Q: How does a small protein grip a surface where arginines and lysines sit among aromatic and aliphatic side chains? It must satisfy polar groups while covering greasy ones. My target is tRNA dimethylallyltransferase from Flavobacteriales, and I have a 72-residue minibinder.

Target: MNQKSIVFILGPTCVGKTSLSLFLAEKFNTEILSCDSRQFYKELKIGTSMPTIKELSRIPHHFIGHLSIHQIYNAKLFERDSLNKISKLFTQYSILIMVGGSGLYEKAVTEGLSEFPKIDLDIKNHLIHHFKKKGIYFLQKEFLKFKKPDELIDISNPRRLIRYLEIVKSTGKSPSFFYKKKKKRNFLILKIGLTMPRCEIDYRINNRVDNMMKIGLLDEAKLYYHYRNLNSLQTIGYQEIFEFISEKKNNLNESIEKIKKNTRKYAKRQLTWYKKDTSIIWFHPKEKDKIFDFILKKTMGNTGFEPVTPCL

Starting binder: MRPRVRERLRRLLREEIGITDAEFDEVVPWFREYFGEYLYAEELEVGETFDYIDAMAEYIVETARSLLRALR

This is the structural model for those sequences.
């Protein structure tokens, strides 16, 4: 099989993505790349649940602790860096594992983020001028000239109509062409989502936060308090402790409970984000053998790869 | 729009184009139509949204500038 593939392991925090990724990477004899933006920053080990030194030594990991919190970074830079690394690793491997809960950064790799139409400013000015003079009826009349049968937009919203019209009139193409266009990737993308009952995730989250406090999250966060406004520190675990420090609160336990609550809410939002993507195939994290077999079928074809250990 | 995201946008536009609070209040409602997929996604952590704002900063600034010109 000459096809190069990336298997994405996606899902909410605490669902078991790291354990599954290590299992799969060992089974496929490959390496792991992260798209979890919280774990990019070398300073933020405890509050981001960065893989341990032991886990990192089992399998090479990329994009874990490779930046400083002081560096400017974003999803466009990650798209460039990740694709360059992927290209290099594909000289050694046919399948790579990519892991993370950061929806923006996953999309940067799989689809890209940069497809904004070039707008003719004279058209924008014309639309807004005549809207001010003639009201929304002008926009609605213009919209009917270009409307496609499958487009459902709120014609009572003048800003939406103006946005639609400026794109169509400037480019000859509907907005959906630009917003749904995905950059072509020269590798197969297979997305595996992990989920489990909410009560089980919530239990794991609560225990993880308690463990973070035991192993030094408070001291870790104190080191970076003066930098609390950096993008990298705008994340759960650190912000609640920064509030504790700033407000000179007497009861750390309230901050711990706030971290737990915010982490549980974040896990729910991550699931909501990923459920929008119908290409994700969902499994329970205990189904490691089923996931492995599914990946083999999708990436290696009928008999291109030796089956792994039968007892799982 | 989440308040922390709104304030970050105000700061960017104040720094880059000297936007007043009144001008910002006039322009920011339009951003749902330009940047709504990520800018208004409450599913993202605030830091991720800030990373998106930084990645799109030139486009955000130009969109605000063009809207201010057109709305005047």
């Amino acid at each position: 099989m000459n096809q190069k593939s990336i298997v994405f392991i996606l899902g909410p925090t605490c669902v078991g993505k790291t354990s599954l990724s290590l299992f799969l990477a060992e089974k496929f004899n490959t390496e792991i790349l992260s798209c979890d933006s919280r774990q990019f920053y070398k300073e933020l080990k405890i509050g981001t649940s960065m893989p341990t030194i032991k886990e990192l030594s089992r399998i090479p990991h990329h994009f874990i602790g490779h930046l400083s919190i002081h560096q400017i970074y974003n999803a466009k830079l990650f798209e460039r860096d990740s694709l360059n690394k992927i290209s290099k690793l594909f000289t050694q491997y046919s399948i790579l594992i990519m892991v993370g809960g950061s929806g923006l950064y996953e999309k940067a790799v799989t689809e890209g983020l940069s497809e904004f139409p070039k707008i003719d400013l004279d058209i924008k000015n014309h639309l807004i001028h005549h809207f001010k003079k003639k009201g929304i009826y002008f926009l609605q009349k213009e919209f009917l000239k270009f409307k496609k049968p499958d487009e459902l937009i709120d014609i009572s919203n003048p800003r939406r109509l103006i946005r639609y019209l400026e794109i169509v009139k400037s480019t000859g193409k509907s907005p959906s062409f630009f917003y749904k266009k995905k950059k072509k990737r020269n590798f197969l993308i297979l997305k595996i989502g992990l989920t489990m009952p909410r009560c089980e995730i919530d239990y794991r989250i609560n225990n993880r936060v308690d463990n973070m406090m035991k192993i030094g999250l408070l001291d870790e966060a104190k080191l970076y308090y003066h930098y609390r406004n950096l993008n990298s520190l705008q994340t759960i675990g650190y912000q609640e402790i920064f509030e504790f420090i700033s407000e000179k609160k007497n009861n750390l336990n309230e901050s711990i409970e706030k971290i737990k609550k915010n982490t549980r809410k974040y896990a729910k939002r991550q699931l909501t984000w990923y459920k929008k993507d119908t290409s994700i195939i969902w499994f329970h994290p205990k189904e490691k053998d089923k996931i492995f077999d599914f990946i083999l079928k999708k990436t290696m074809g009928n008999t291109g790869f030796e089956p792994v250990t039968p007892c799982l | 729009m989440r308040p922390r995201v709104r304030e970050r946008l105000r700061r960017l536009l104040r720094e880059e184009i000297g936007i007043t609070d009144a001008e910002f209040d006039e322009v920011v409602p339009w951003f749902r139509e330009y940047f709504g997929e990520y800018l208004y996604a409450e599913e993202l952590e605030v830091g991720e949204t800030f990373d998106y704002i930084d990645a799109m900063a030139e486009y955000i600034v130009e969109t605000a500038r063009s809207l201010l010109r057109a709305l005047r």

A: The binder meets that surface with three helices and the loop between the second and third. Every structure and binding outcome here is computed rather than measured.

Q: In the first trial, should I expect E42S to boost binding?

A: No, expect little change. This binder loop residue hydrogen-bonds to target R269 through its backbone, which serine does too, probably explaining the tolerance. The starting sequence remains the working design.

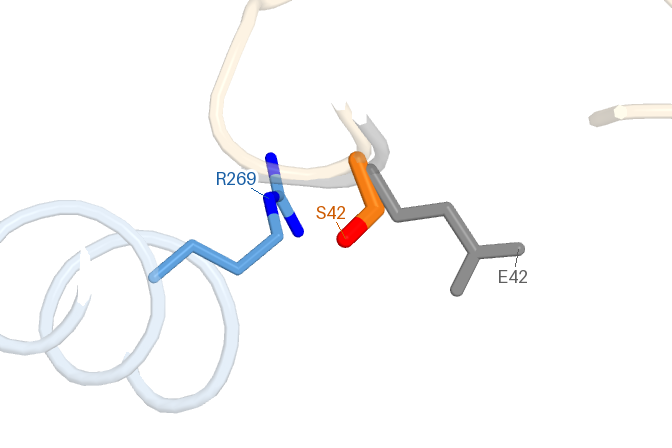
E42S beside target R269, with the old side chain gray, the new one orange and the target blue. Each close-up shows one of several predicted models, with close polar atoms joined by dashes; the discussion ignores those that don't recur across predictions.

Q: Does R8M with P29K improve complementarity?

A: No, predicted binding is about the same. In helix 1, methionine cannot replace the arginine's hydrogen bond to target N231. In helix 2, K29 rests against target R159 and makes a backbone hydrogen bond to it, where proline only grazes it. Gain and loss may cancel, and neither substitution is kept.

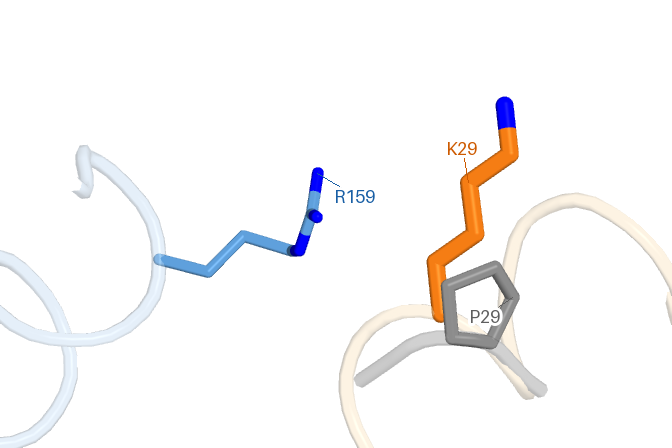
P29K beside target R159.

Q: Is E43H harmful or helpful to the complex?

A: Helpful, by prediction, so it joins the working design. The loop glutamate lies against target R269, T272 and W273 and forms a salt bridge with K276. Histidine keeps only the R269 and W273 contacts, while elsewhere binder E37 pairs with target K107. The contacts alone don't explain the gain, but a flat, mostly neutral ring may suit arginine and tryptophan neighbours while costing less to remove from water than a carboxylate.

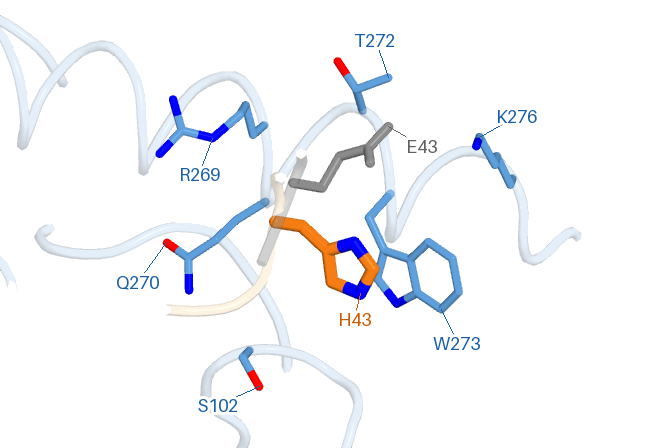
E43H among target R269, T272, W273 and K276.

Q: Would ordering Y59M give me a better binder than I have now?

A: No, the prediction is a roughly equivalent one, so Y59 stays. Either side chain reaches from helix 3 to target F116, suggesting that this hydrophobic contact doesn't require a ring.

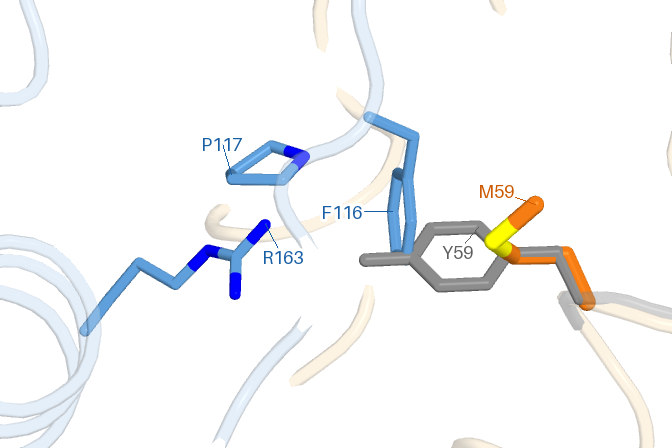
Y59M near target F116, P117 and R163.

Q: How does P29V with E42M change affinity?

A: It probably leaves it about unchanged. Valine keeps proline's contact with target R159, methionine settles against target R269 where glutamate now hardly reaches, and each gains a backbone hydrogen bond to its partner. Binder R4 loses contact with target Q239. The added contacts bring no clear benefit, and the pair is dropped.

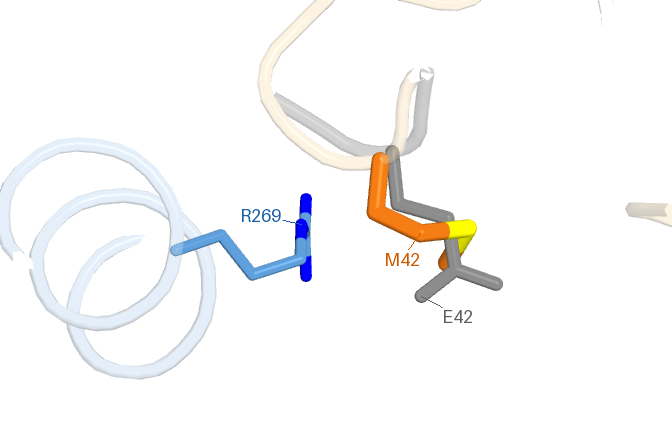
E42M beside target R269.

Q: Should I expect a boost from Y34W with G47K?

A: No, expect a decline. Binder Y34, in helix 2, hydrogen-bonds to target K124 and E166. Tryptophan lacks the hydroxyl and loses those bonds, lying against target F116 and R163. In helix 3, K47 keeps glycine's backbone bond to target Q234 and adds hydrogen bonds to S37 and Y41, but binder E48 loses its own bond to target S37. Either substitution could be responsible, and neither is kept.

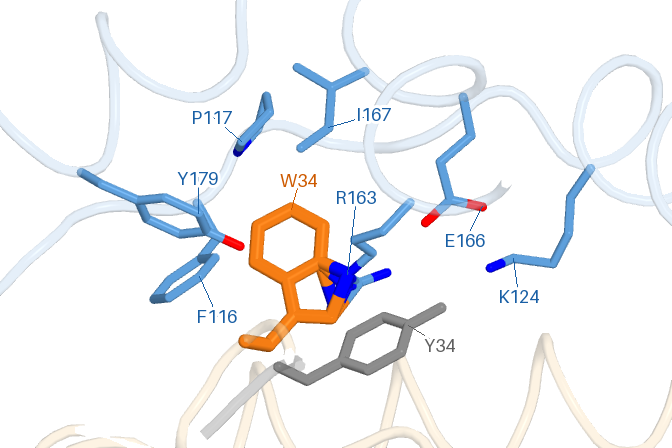
Y34W among target F116, K124, R163 and E166.

Q: Does Y38F improve the fit at the interface?

A: No, modelled binding is essentially unchanged. Both rings sit against target L104 from helix 2, so this hydroxyl seems dispensable in the present setting. The working design retains Y38.

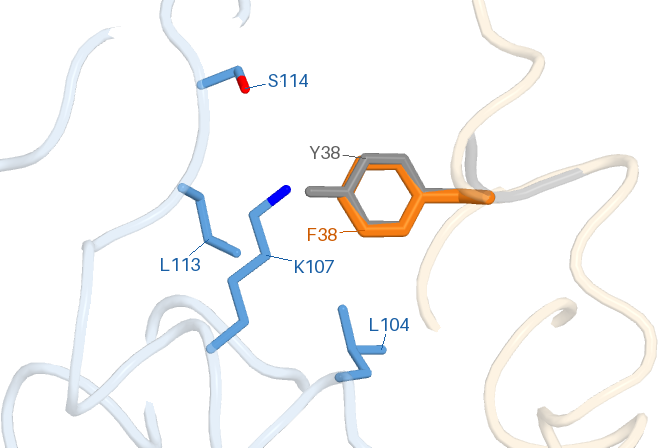
Y38F near target L104, K107, L113 and S114.

Q: Is E45Q harmful or helpful?

A: Neither; it is predicted to be roughly neutral. Glutamine loses the salt bridge to target R38 but preserves this loop position's packing against target R38, T235, I236 and Y266, along with hydrogen bonds to T235 and the I236 backbone. The charge itself apparently adds little. The substitution isn't carried forward.

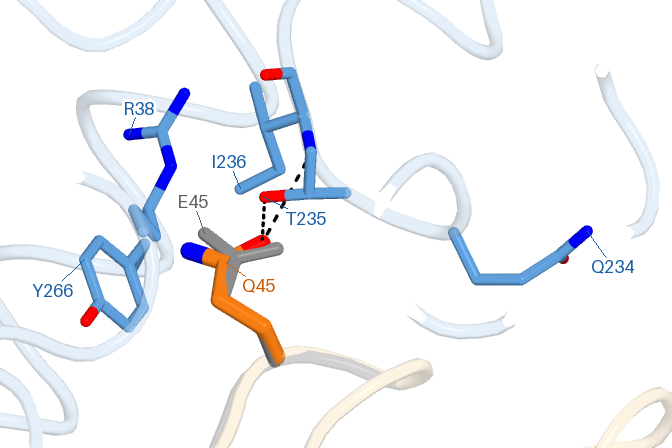
E45Q among target R38, T235, I236 and Y266.

Q: Would ordering H43Y with V46H get me a better binder?

A: No, a far worse one is predicted. Binder H43 rests on target R269 and W273, whereas tyrosine only brushes R269. At the start of helix 3, valine's contact with target Q234 gives way to histidine's glancing approach to Y266 and R269. Binder L44 and E45 also lose packing. The larger side chains may unseat the loop, though the blame can't be divided. Both are discarded.

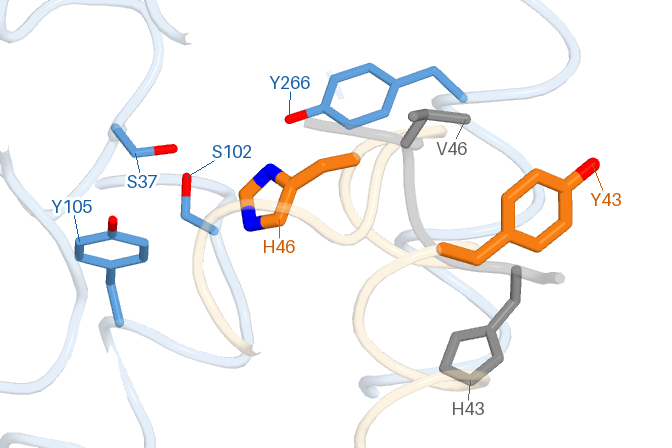
H43Y and V46H, with the old binder laid onto the new pose, near target S37, S102, Y105 and Y266.

Q: What does P29N with Y34G do to affinity?

A: It probably lowers it, so the working design stands. Asparagine largely loses proline's contact with target R159. Glycine gives up tyrosine's hydrogen bonds to target K124 and E166 and its packing on R163, and binder W30 parts from target I128. Since position 29 accepts other residues in earlier pairs, the missing tyrosine is the likelier cause, though this trial doesn't isolate it.

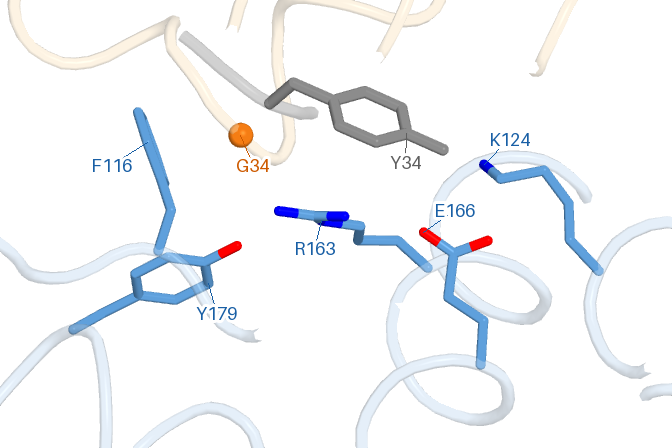
Y34G among target F116, K124, R163, E166 and Y179.

Q: Should I expect E45Y with A55L to strengthen binding?

A: Yes, a boost is likely, and both enter the working design. Tyrosine gives up glutamate's salt bridge and hydrogen bonds, but lies against target R38, S102, I236 and Y266 and hydrogen-bonds to Q270. In helix 3, leucine covers target K76 as well as the N74 that alanine touches. Both may bury more surface, but neither can be credited alone.

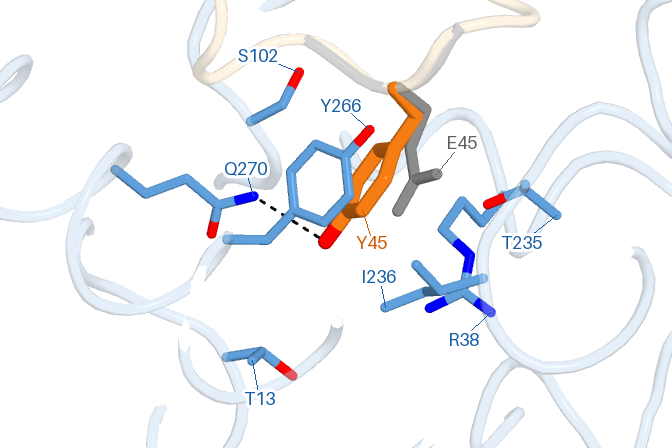
E45Y among target R38, S102, I236, Y266 and Q270.

Q: Does restoring the glutamates, with H43E and Y45E, improve complementarity?

A: No, predicted binding worsens, and the rings stay. Binder E43 holds on to target W273 but loses R269 and Q270. Binder E45 recovers hydrogen bonds to target T235 and I236, but loses the bond to Q270 and forms no salt bridge with R38. Binder L55 is still present, so it apparently can't supply the whole gain by itself.

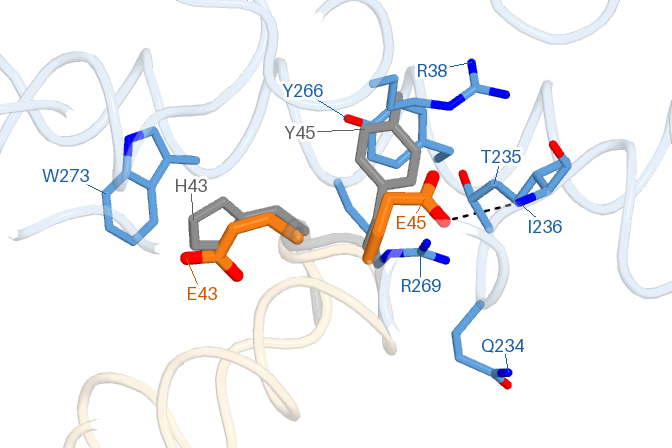
Y45E and H43E among target R38, T235, I236, Y266, R269 and W273.

Q: Is H43D on its own harmful or helpful?

A: Harmful, in the prediction, so H43 remains. Aspartate touches target W273 and finds hydrogen bonds to the G103 backbone and Y266, but gives up histidine's packing on R269 and Q270 and its backbone bond to Q270. Both acids fare worse than histidine here, suggesting that fit matters more than opposing the nearby positive charge.

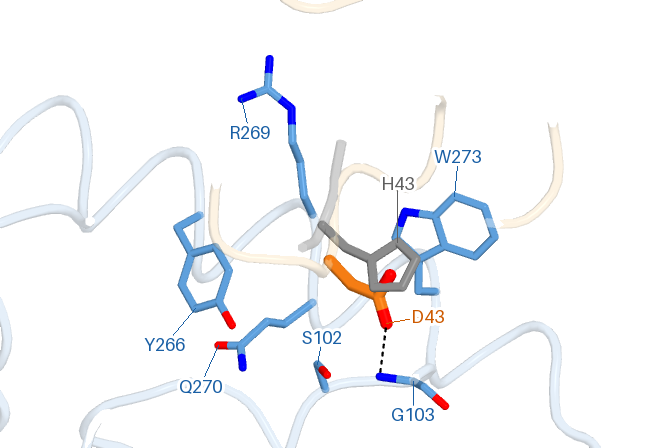
H43D among target G103, Y266, R269, Q270 and W273.

Q: Would I get a better binder by ordering F50L with L55I?

A: No, expect a worse one. In helix 3, position 50 still meets target N231 and Q234, and position 55 still meets target N74 and K76, so their partners don't explain the decline. Losing a flat ring or adding a beta branch might shift the helix. Elsewhere, binder R2 loses its bond to target Y266, and binder Y38 leaves target L113. Neither substitution is kept.

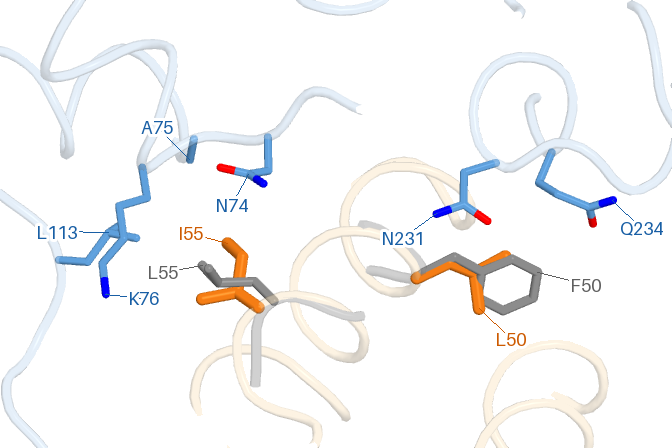
L55I and F50L near target N74, K76, N231 and Q234.

Q: Which design comes out best overall?

A: The one carrying E43H, E45Y and A55L. It is predicted to bind better than the start, and its interface is modelled with confidence.

Final binder: MRPRVRERLRRLLREEIGITDAEFDEVVPWFREYFGEYLYAEHLYVGETFDYIDLMAEYIVETARSLLRALR

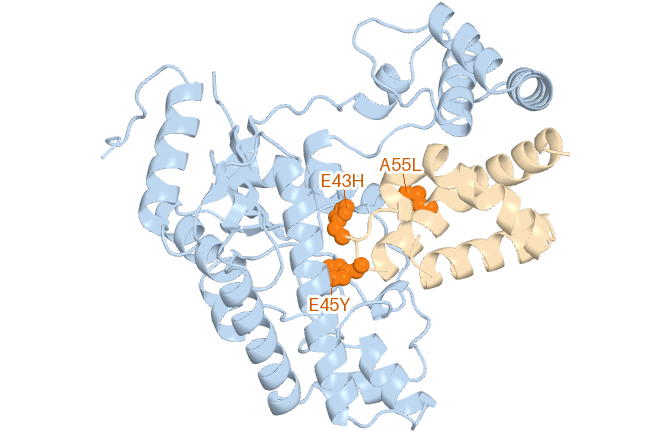
The whole final complex, with the target pale blue, the binder pale orange and the side chains that differ from the start as orange spheres.

Q: So what does this target want from a binder?

A: In the binder's loop, the predictions favor histidine at 43, against target R269, Q270 and W273. They also favor tyrosine at 45, beside target R38, I236 and Y266, together with leucine at 55 over target N74 and K76.

On the evidence of paired substitutions, they favor keeping binder Y34, whose hydroxyl can link target K124 and E166, along with compact V46 and G47 and aromatic F50 around target Q234. Binder positions 8, 29, 38, 42 and 59 look more forgiving.

They disfavor acids at 43 and, most strongly, enlarging 43 and 46 together. Despite this site's many positive charges, well-fitted rings and hydrogen bonds appear to serve the loop better than extra negative charge.